# Fitting a minibinder to an arginine-rich site on DRO42_00585

An arginine stands out from a helix of our target, and the starting binder surrounds it with acidic, polar and aromatic side chains. What does such a site ask of its partner? The target is UPF0200 protein DRO42_00585, from a Candidatus Bathyarchaeota archaeon, and the design is a 74-residue minibinder that meets it mainly through helix 3. All the structures and binding effects we discuss are computed, and none is measured.

Target sequence: MLITGMSGSGKTTLAGYAEEHGYRVTTMGDVIRDLARERGLEPTPSNLGLVAEGIRREGGDAAVARKCIERLRREGAACVVVDGIRSLEEVEAFRDAFSDVMLMAVHASPGTRFRRLRERGRSDDPKRWETFVERDRRELGFGVGSAIAMADHMIVNEGSLQDLKQAFEGLMERLNEE

Starting binder: SYFYEEIEEGLEEYFEKNEIEDLEEFKKNAINKALDDYPEENFDEEDEDEFIYNYPSYYNEAEEIFYEVLKKFQ

Predicted starting complex, target first:
């Protein structure tokens, strides 16, 4: 299972529900953190960013996804959730490597996502909206919008956490019947 | 902005100290320091992965601001 969506849409919460159902959860950032550790680098934001950039410079837009695939194959992992899919190129890499790949999109409006992110943050700075918009622009520039548009399933998360949990459980019930 | 303030402060110190340090090396260090502190001011776990993934964009933004601020000292 691959999960995509804009920041604050509820991706991490949905991945948590999948973990409760026996899925192993990994993120694209975890792949970078593991690689930095293997290289003996301190996991500072700059070091992690440079590792990610270096891999992508060598291998292109799906390079981090290919590293994730190598890790999953080496570990013999089954029933995995990959959270943090940010481009269609990454989705294509997973589908080329595995025969049974499902892409799930989680959506919430910008206003809802901003409120959720602000509630998790420690500051009430009015300028946080501008920062939020800039992050959305960077994610969209990476291709998240294309990944969302091409998802096999979509969950709209504008309601409560219980609504999201019920939507996830309903989906899992449908997939088990197939 | 956050980057503008951090970079301006660093450049003020650079020119006050009258140091021999290469400006290009100073630039890289100043930008990386600002980037390493940026997540602490703005984030949960989901945002950290976004930062890691988009590091080149953050670096370029900070670099543009660096040269903009540098003009004030010339």
């Amino acid at each position: 299972m691959l999960i995509t969506g804009m920041s604050g849409s509820g991706k991490t919460t949905l991945a948590g529900y999948a973990e409760e159902h026996g899925y192993r959860v990994t993120t694209m950032g975890d792949v970078i953190r593991d690689l930095a550790r293997e290289r003996g680098l301190e996991p500072t934001p700059s070091n992690l960013g440079l590792v990610a950039e270096g891999i992508r410079r060598e291998g292109g837009d799906a390079a981090v996804a290919r590293k994730c695939i190598e890790r999953l194959r080496r570990e013999g992992a089954a029933c995995v959730v990959v959270d943090g899919i940010r481009s269609l190129e990454e989705v294509e890499a997973f589908r080329d490597a595995f025969s049974d790949v499902m892409l799930m999109a989680v959506h919430a409006s910008p206003g809802t996502r901003f409120r959720r992110l602000r509630e998790r943050g420690r500051s009430d700075d009015p300028k946080r909206w501008e920062t939020f918009v800039e992050r959305d622009r960077r994610e969209l520039g990476f291709g998240v919008g294309s990944a969302i548009a091409m998802a096999d399933h979509m969950i709209v998360n504008e309601g409560s956490l219980q609504d999201l949990k019920q939507a996830f459980e309903g989906l899992m019930e449908r997939l088990n019947e197939e | 902005s956050y980057f503008y303030e951090e970079i301006e402060e660093g450049l003020e110190e650079y020119f006050e100290k009258n140091e021999i340090e290469d400006l290009e090396e100073f630039k890289k260090n100043a930008i990386n320091k600002a980037l390493d502190d940026y997540p602490e001011e703005n984030f949960d776990e989901e945002d950290e992965d976004e930062f890691i993934y988009n590091y080149p964009s953050y670096y370029n933004e900070a670099e543009e601001i660096f040269y903009e601020v540098l003009k004030k000292f010339q």

Each variant is made from the best design so far, the incumbent, and compared with it. Changes are always to the binder.

## 1. N54K

Binder Asn54, in helix 3, rests against target Arg138 and Phe142 and hydrogen-bonds to Glu139. In the model, does N54K tighten or loosen the complex?

It loosens it, and no reliable pose emerges. A long, positive lysine probably sits badly beside Arg138.

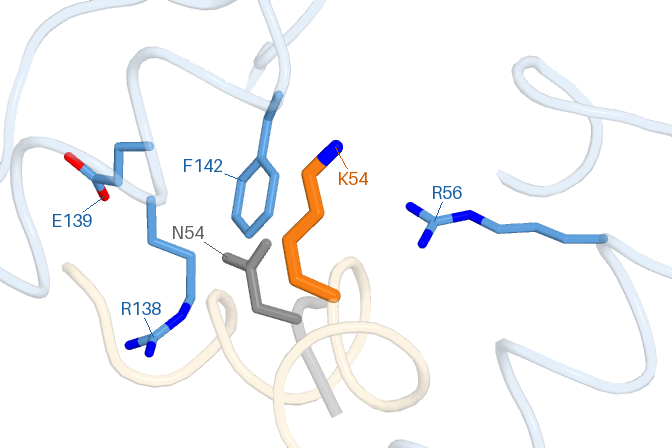
N54K beside target Arg138, Glu139 and Phe142, with the old side chain gray, the new one orange and target residues blue. Each close-up shows one of several predicted models, with close polar atoms joined by dashes; a bond that most other predictions lack is treated as absent in the text.

## 2. N54E

Now give that same neighbor of target Arg138 and Glu139 a negative charge. Where does N54E belong: stronger binder, weaker binder, or no change?

Weaker, by prediction, with no dependable placement. Since both charges lose, this mixed-charge patch seems to suit a short, neutral amide.

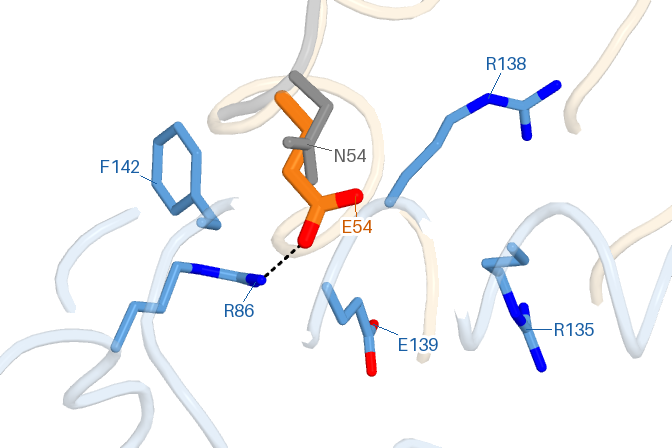
N54E among target Arg135, Arg138, Glu139 and Phe142.

## 3. Y55S

Next along helix 3, Tyr55 lies across target Ser46, Gly49 and Leu50. Would Y55S be preferred over the incumbent?

No, the incumbent is predicted to bind better. The variant's pose is uncertain, but serine presumably cannot cover the flat surface that a glycine leaves on the target helix.

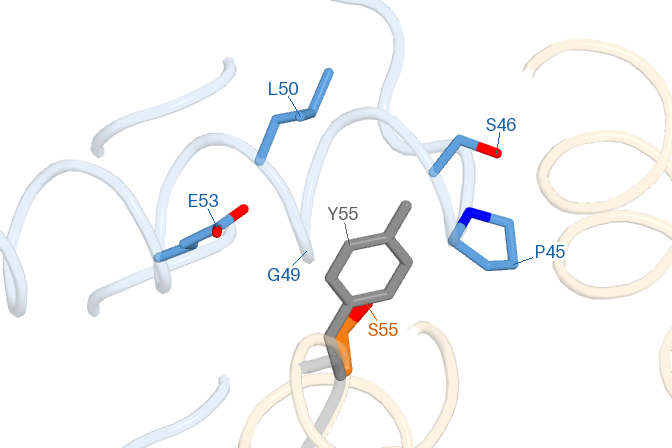
Y55S opposite target Ser46, Gly49 and Leu50.

## 4. P56G

Binder Pro56 sits within helix 3, against target Glu53. What is the net effect of P56G on binding?

A predicted gain, so this becomes the incumbent. Gly56 only grazes Glu53, but binder Tyr53 now touches target Ile32 and makes a backbone hydrogen bond to target Arg56. Binder Ser57 takes over from Tyr58 in hydrogen-bonding to target Arg138. Removing the rigid ring may let these neighbors settle.

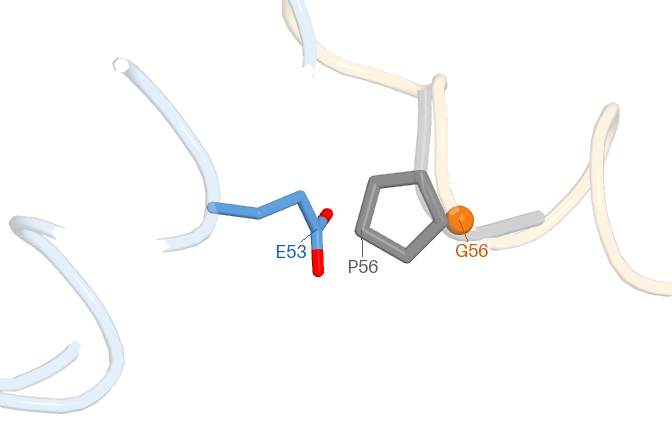
P56G beside target Glu53.

## 5. Y55N

Binder Tyr55 now covers target Glu53 as well as Ser46, Gly49 and Leu50. Would we regret ordering Y55N?

Probably, as predicted binding gets far worse, with no convincing pose. Like serine, asparagine is small and polar, which suggests that the ring's broad surface matters.

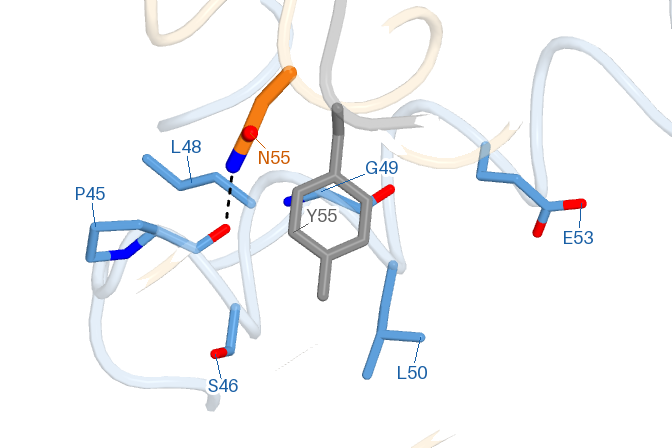
Y55N facing target Ser46, Gly49, Leu50 and Glu53.

## 6. E50Y

Binder Glu50, in helix 3, lies against target Arg135 and the like-charged Glu139. Does E50Y leave binding increased, decreased or unchanged?

Decreased, in a model that cannot place the variant with confidence. An acid near the arginine may be worth more than relief from the repulsion, or tyrosine may simply be too bulky.

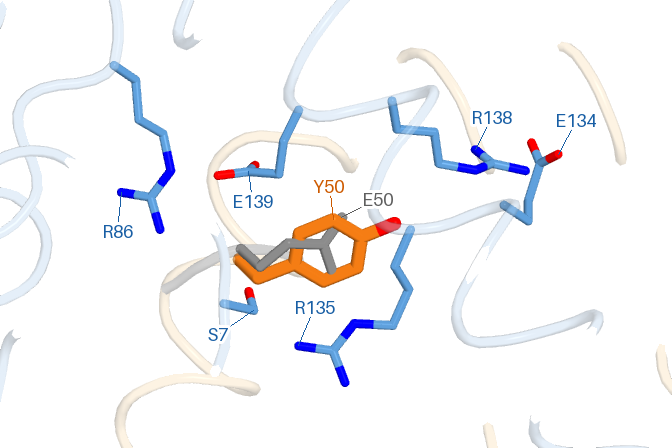
E50Y among target Ser7, Arg135, Arg138 and Glu139.

## 7. E46M and Y58Q

In helix 3, Glu46 forms a salt bridge with target Lys11 and hydrogen-bonds to the backbone of Gly8, while binder Tyr58 leans on target Arg138. Do E46M and Y58Q together tighten or loosen the modelled complex?

They loosen it greatly, leaving no trustworthy pose. The lost charge, the lost ring or both could be responsible.

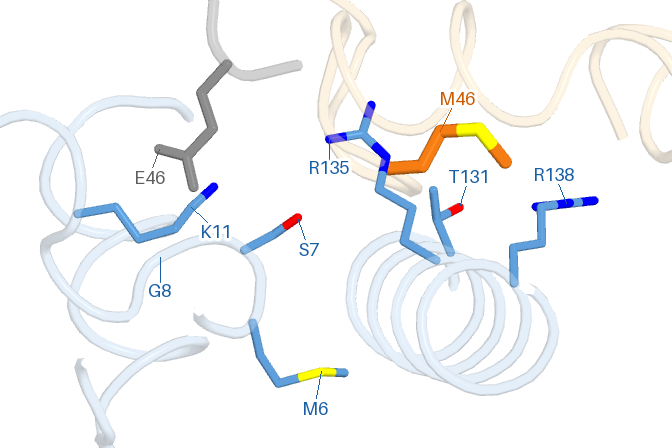
E46M near target Gly8 and Lys11, with the variant laid onto the earlier design's pose.

## 8. E61Y

Farther along helix 3, Glu61 makes a salt bridge with target Arg138. Does E61Y give a stronger binder, a weaker one, or no change?

A far weaker one is predicted. We have no firm pose to inspect, but a neutral ring likely cannot replace the charge pair.

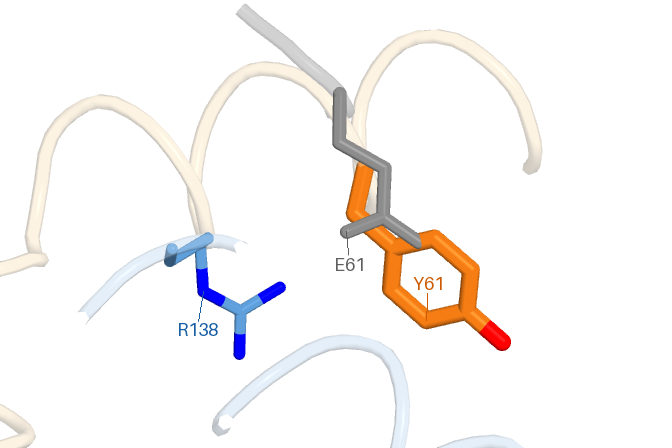
E61Y beside target Arg138.

## 9. G56H

Return to binder Gly56, which only brushes target Glu53. Would G56H engage the target better than the incumbent?

No, the model prefers the incumbent and leaves the variant's placement unresolved. With glycine ahead of both proline and histidine, the position appears to reward smallness or backbone freedom.

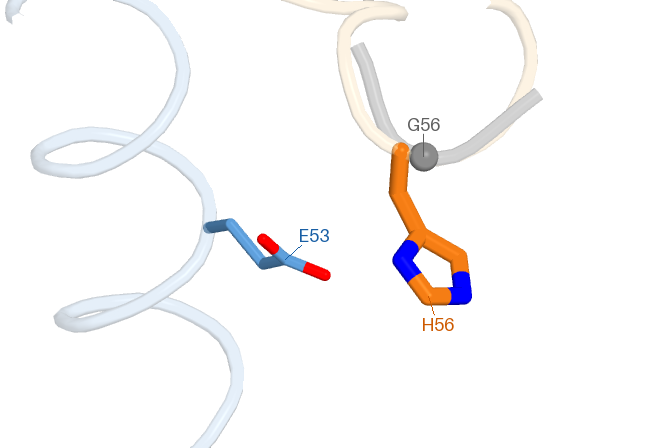
G56H beside target Glu53.

## 10. S57Q

Binder Ser57, in helix 3, touches target Arg138 and hydrogen-bonds to it. What does S57Q do to binding on balance?

It brings a large predicted loss, and no clear pose. Glutamine can hydrogen-bond too, so its extra length may be the problem.

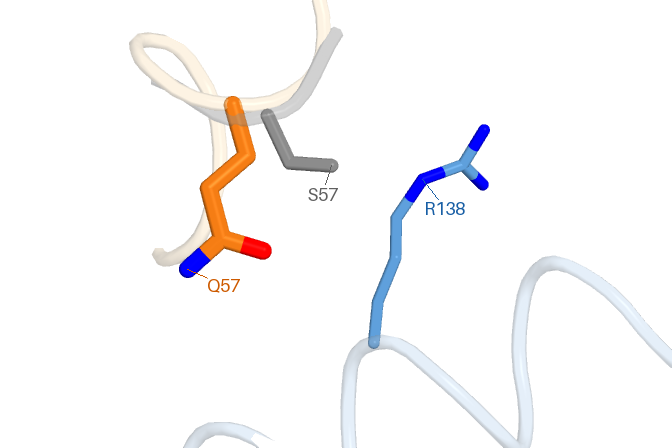
S57Q next to target Arg138.

## 11. E40Y and Y55F

Glu40, in binder helix 2, hardly reaches target Arg122, while binder Tyr55 covers target Ser46, Gly49, Leu50 and Glu53. Would we be sorry to have ordered E40Y with Y55F?

No, predicted binding improves, and both changes carry forward. Phe55 keeps the same partners, so the hydroxyl looks dispensable, while Tyr40 finds no lasting contact. Binder Tyr2 now meets target Lys127, and binder Asn32 and Asp36 press against target Ser46. Binder Pro39 leaves target Pro45, and binder Ser57 loses its hydrogen bond to Arg138. We cannot credit either change alone.

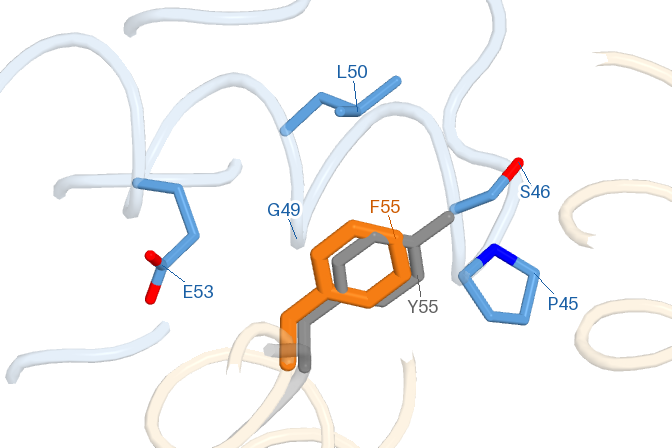
Y55F over target Ser46, Gly49, Leu50 and Glu53.

## 12. N32L

Asn32, in binder helix 2, rests on target Ser46. With N32L, does binding rise, fall or hold?

It roughly holds in the model, so the incumbent stays. Leu32 makes a backbone hydrogen bond to Ser46 and touches target Leu50, yet these new contacts bring no evident benefit.

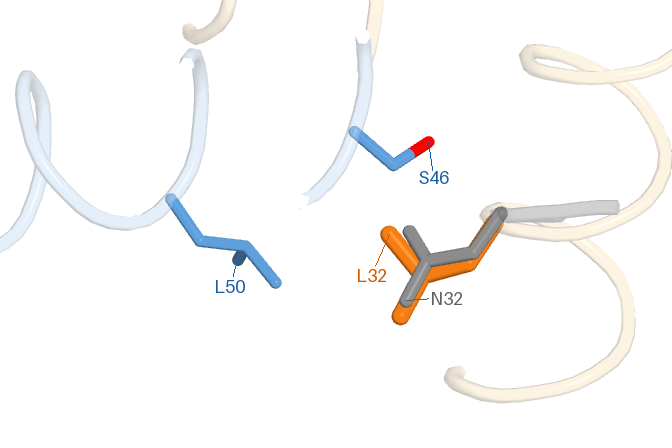
N32L near target Ser46 and Leu50.

## 13. F3L and E48L

Phe3, in binder helix 1, skims target Glu134 and Arg138. Binder Glu48, in helix 3, forms a salt bridge with target Arg33 and touches target Leu48. Is the computed complex tighter or looser with F3L and E48L?

Much looser. Neither new leucine holds a contact with the target, and binder Tyr2 and Glu5 let go of target Lys127. Gains elsewhere, including a bridge from binder Asp47 to target Arg120, do not compensate. Losing the Arg33 bridge is a plausible cause, but F3L may share the blame.

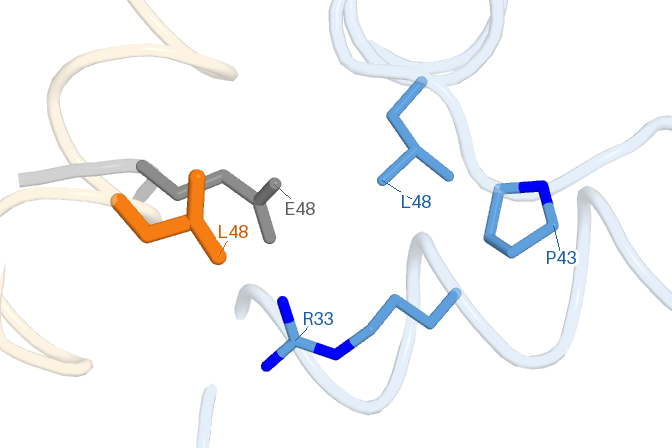
E48L near target Arg33, Pro43 and Leu48.

## 14. E61Q

Binder Glu61 still pairs with target Arg138, and E61Q keeps its shape while removing its charge. Is that a stronger binder, a weaker one, or neither?

Weaker, the prediction says. Gln61 hydrogen-bonds to Arg138, and binder Glu46 gains a salt bridge to target Arg120. Together with the tyrosine result, this suggests that the charge at position 61 itself matters.

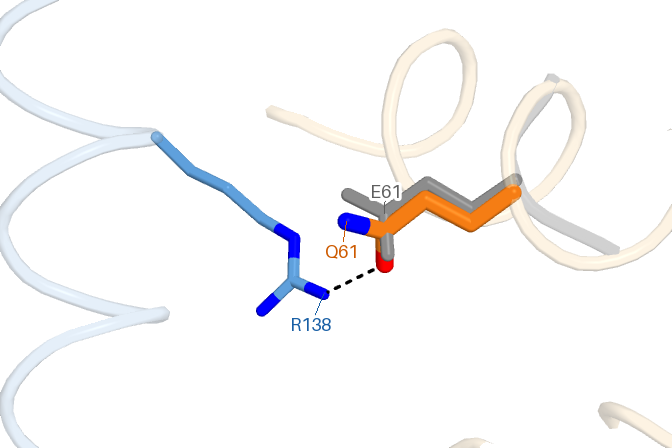
E61Q beside target Arg138.

## 15. P39A

Pro39, in binder helix 2, currently has no persistent contact with the target. Should we prefer P39A to the incumbent?

Yes, it is predicted to bind far better, and it becomes the incumbent. Ala39 and Tyr40 both settle on target Pro45, and binder Phe43 meets target Arg135. Binder Tyr2 shifts from target Lys127 to Arg128, while binder Glu5 loses its salt bridge. Proline lacks the backbone NH that a helix uses, so alanine may let this stretch adopt a better-fitting shape.

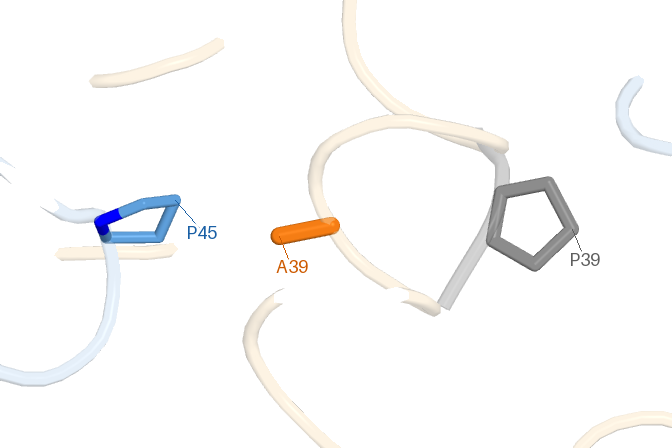
P39A near target Pro45, with the old binder laid onto the new pose.

## 16. F43V

Phe43, in the loop before binder helix 3, lies against target Arg135. What is the net effect of F43V?

A loss in predicted binding. Val43 keeps no regular contact with the target, and binder Glu46 loses target Thr12 while binder Asp49 loses target Thr27 and Gly29. Valine is probably too short to reach the arginine.

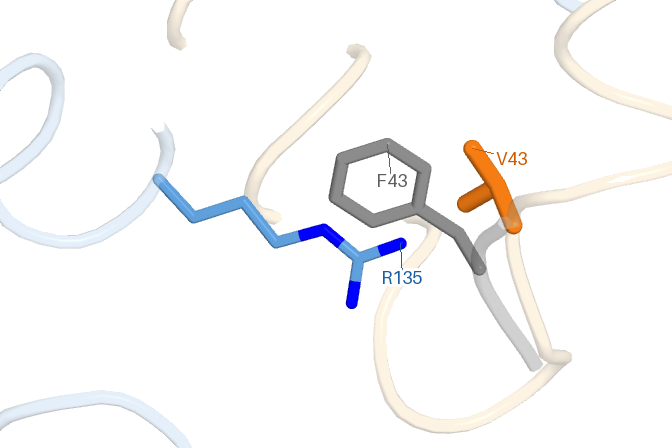
F43V beside target Arg135.

## 17. F51M

Binder Phe51, in helix 3, sits against target Pro45. Is M a letter we would regret ordering here, as F51M?

Probably, since modelled binding worsens. Met51 makes no sustained target contact. Binder Asp44 and Asp47 gain salt bridges to target Lys127, but binder Glu48 loses target Arg33 and binder Asp49 loses target Thr27. A flat aromatic face likely suits the proline ring better than a flexible chain does.

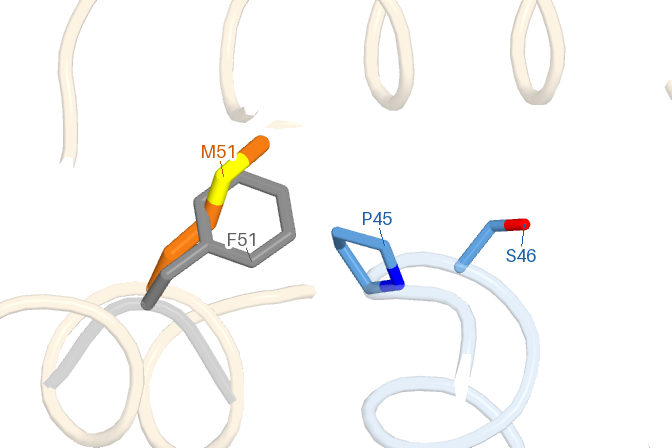
F51M near target Pro45 and Ser46.

## What does this target want?

The best design is variant 15, which carries P39A, E40Y, Y55F and P56G. It is predicted to bind far better than the starting design, and its interface is modelled with confidence.

Final binder: SYFYEEIEEGLEEYFEKNEIEDLEEFKKNAINKALDDYAYENFDEEDEDEFIYNFGSYYNEAEEIFYEVLKKFQ

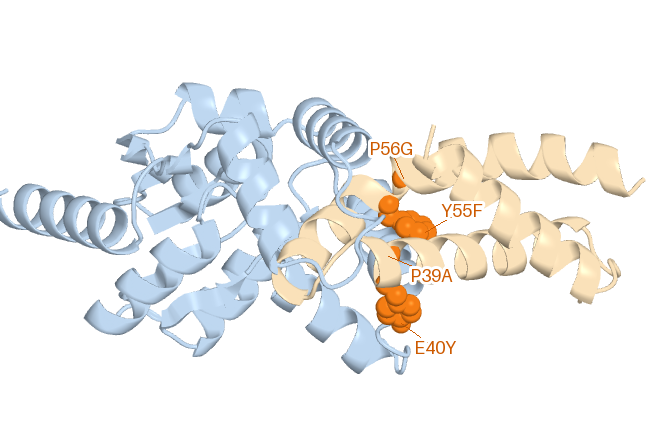
The whole final complex, with the target pale blue, the binder pale orange and the side chains that differ from the start as orange spheres.

The predictions favor acids facing the target's arginines. Binder Asp44, Glu46 and Asp47 pair with Arg120, Glu48 and Asp49 with Arg33, Asp47 and Glu50 with Arg135, and Glu61 with Arg138. The evidence for charge itself is cleanest at position 61.

They also favor aromatic rings: binder Phe43 on target Arg135, Phe51 on target Pro45, and phenylalanine or tyrosine at 55 over target Gly49 and Leu50. Binder Tyr53 nestles among target Met28, Ile32, Val64 and Phe142, though no variant tests it.

Elsewhere the models prefer compact binder residues, with Asn54 and Ser57 beside target Arg138, alanine at 39 and glycine at 56. They argue against proline at those last two helical positions, longer side chains at 54, 56 and 57, and giving up the acids and rings that meet the target.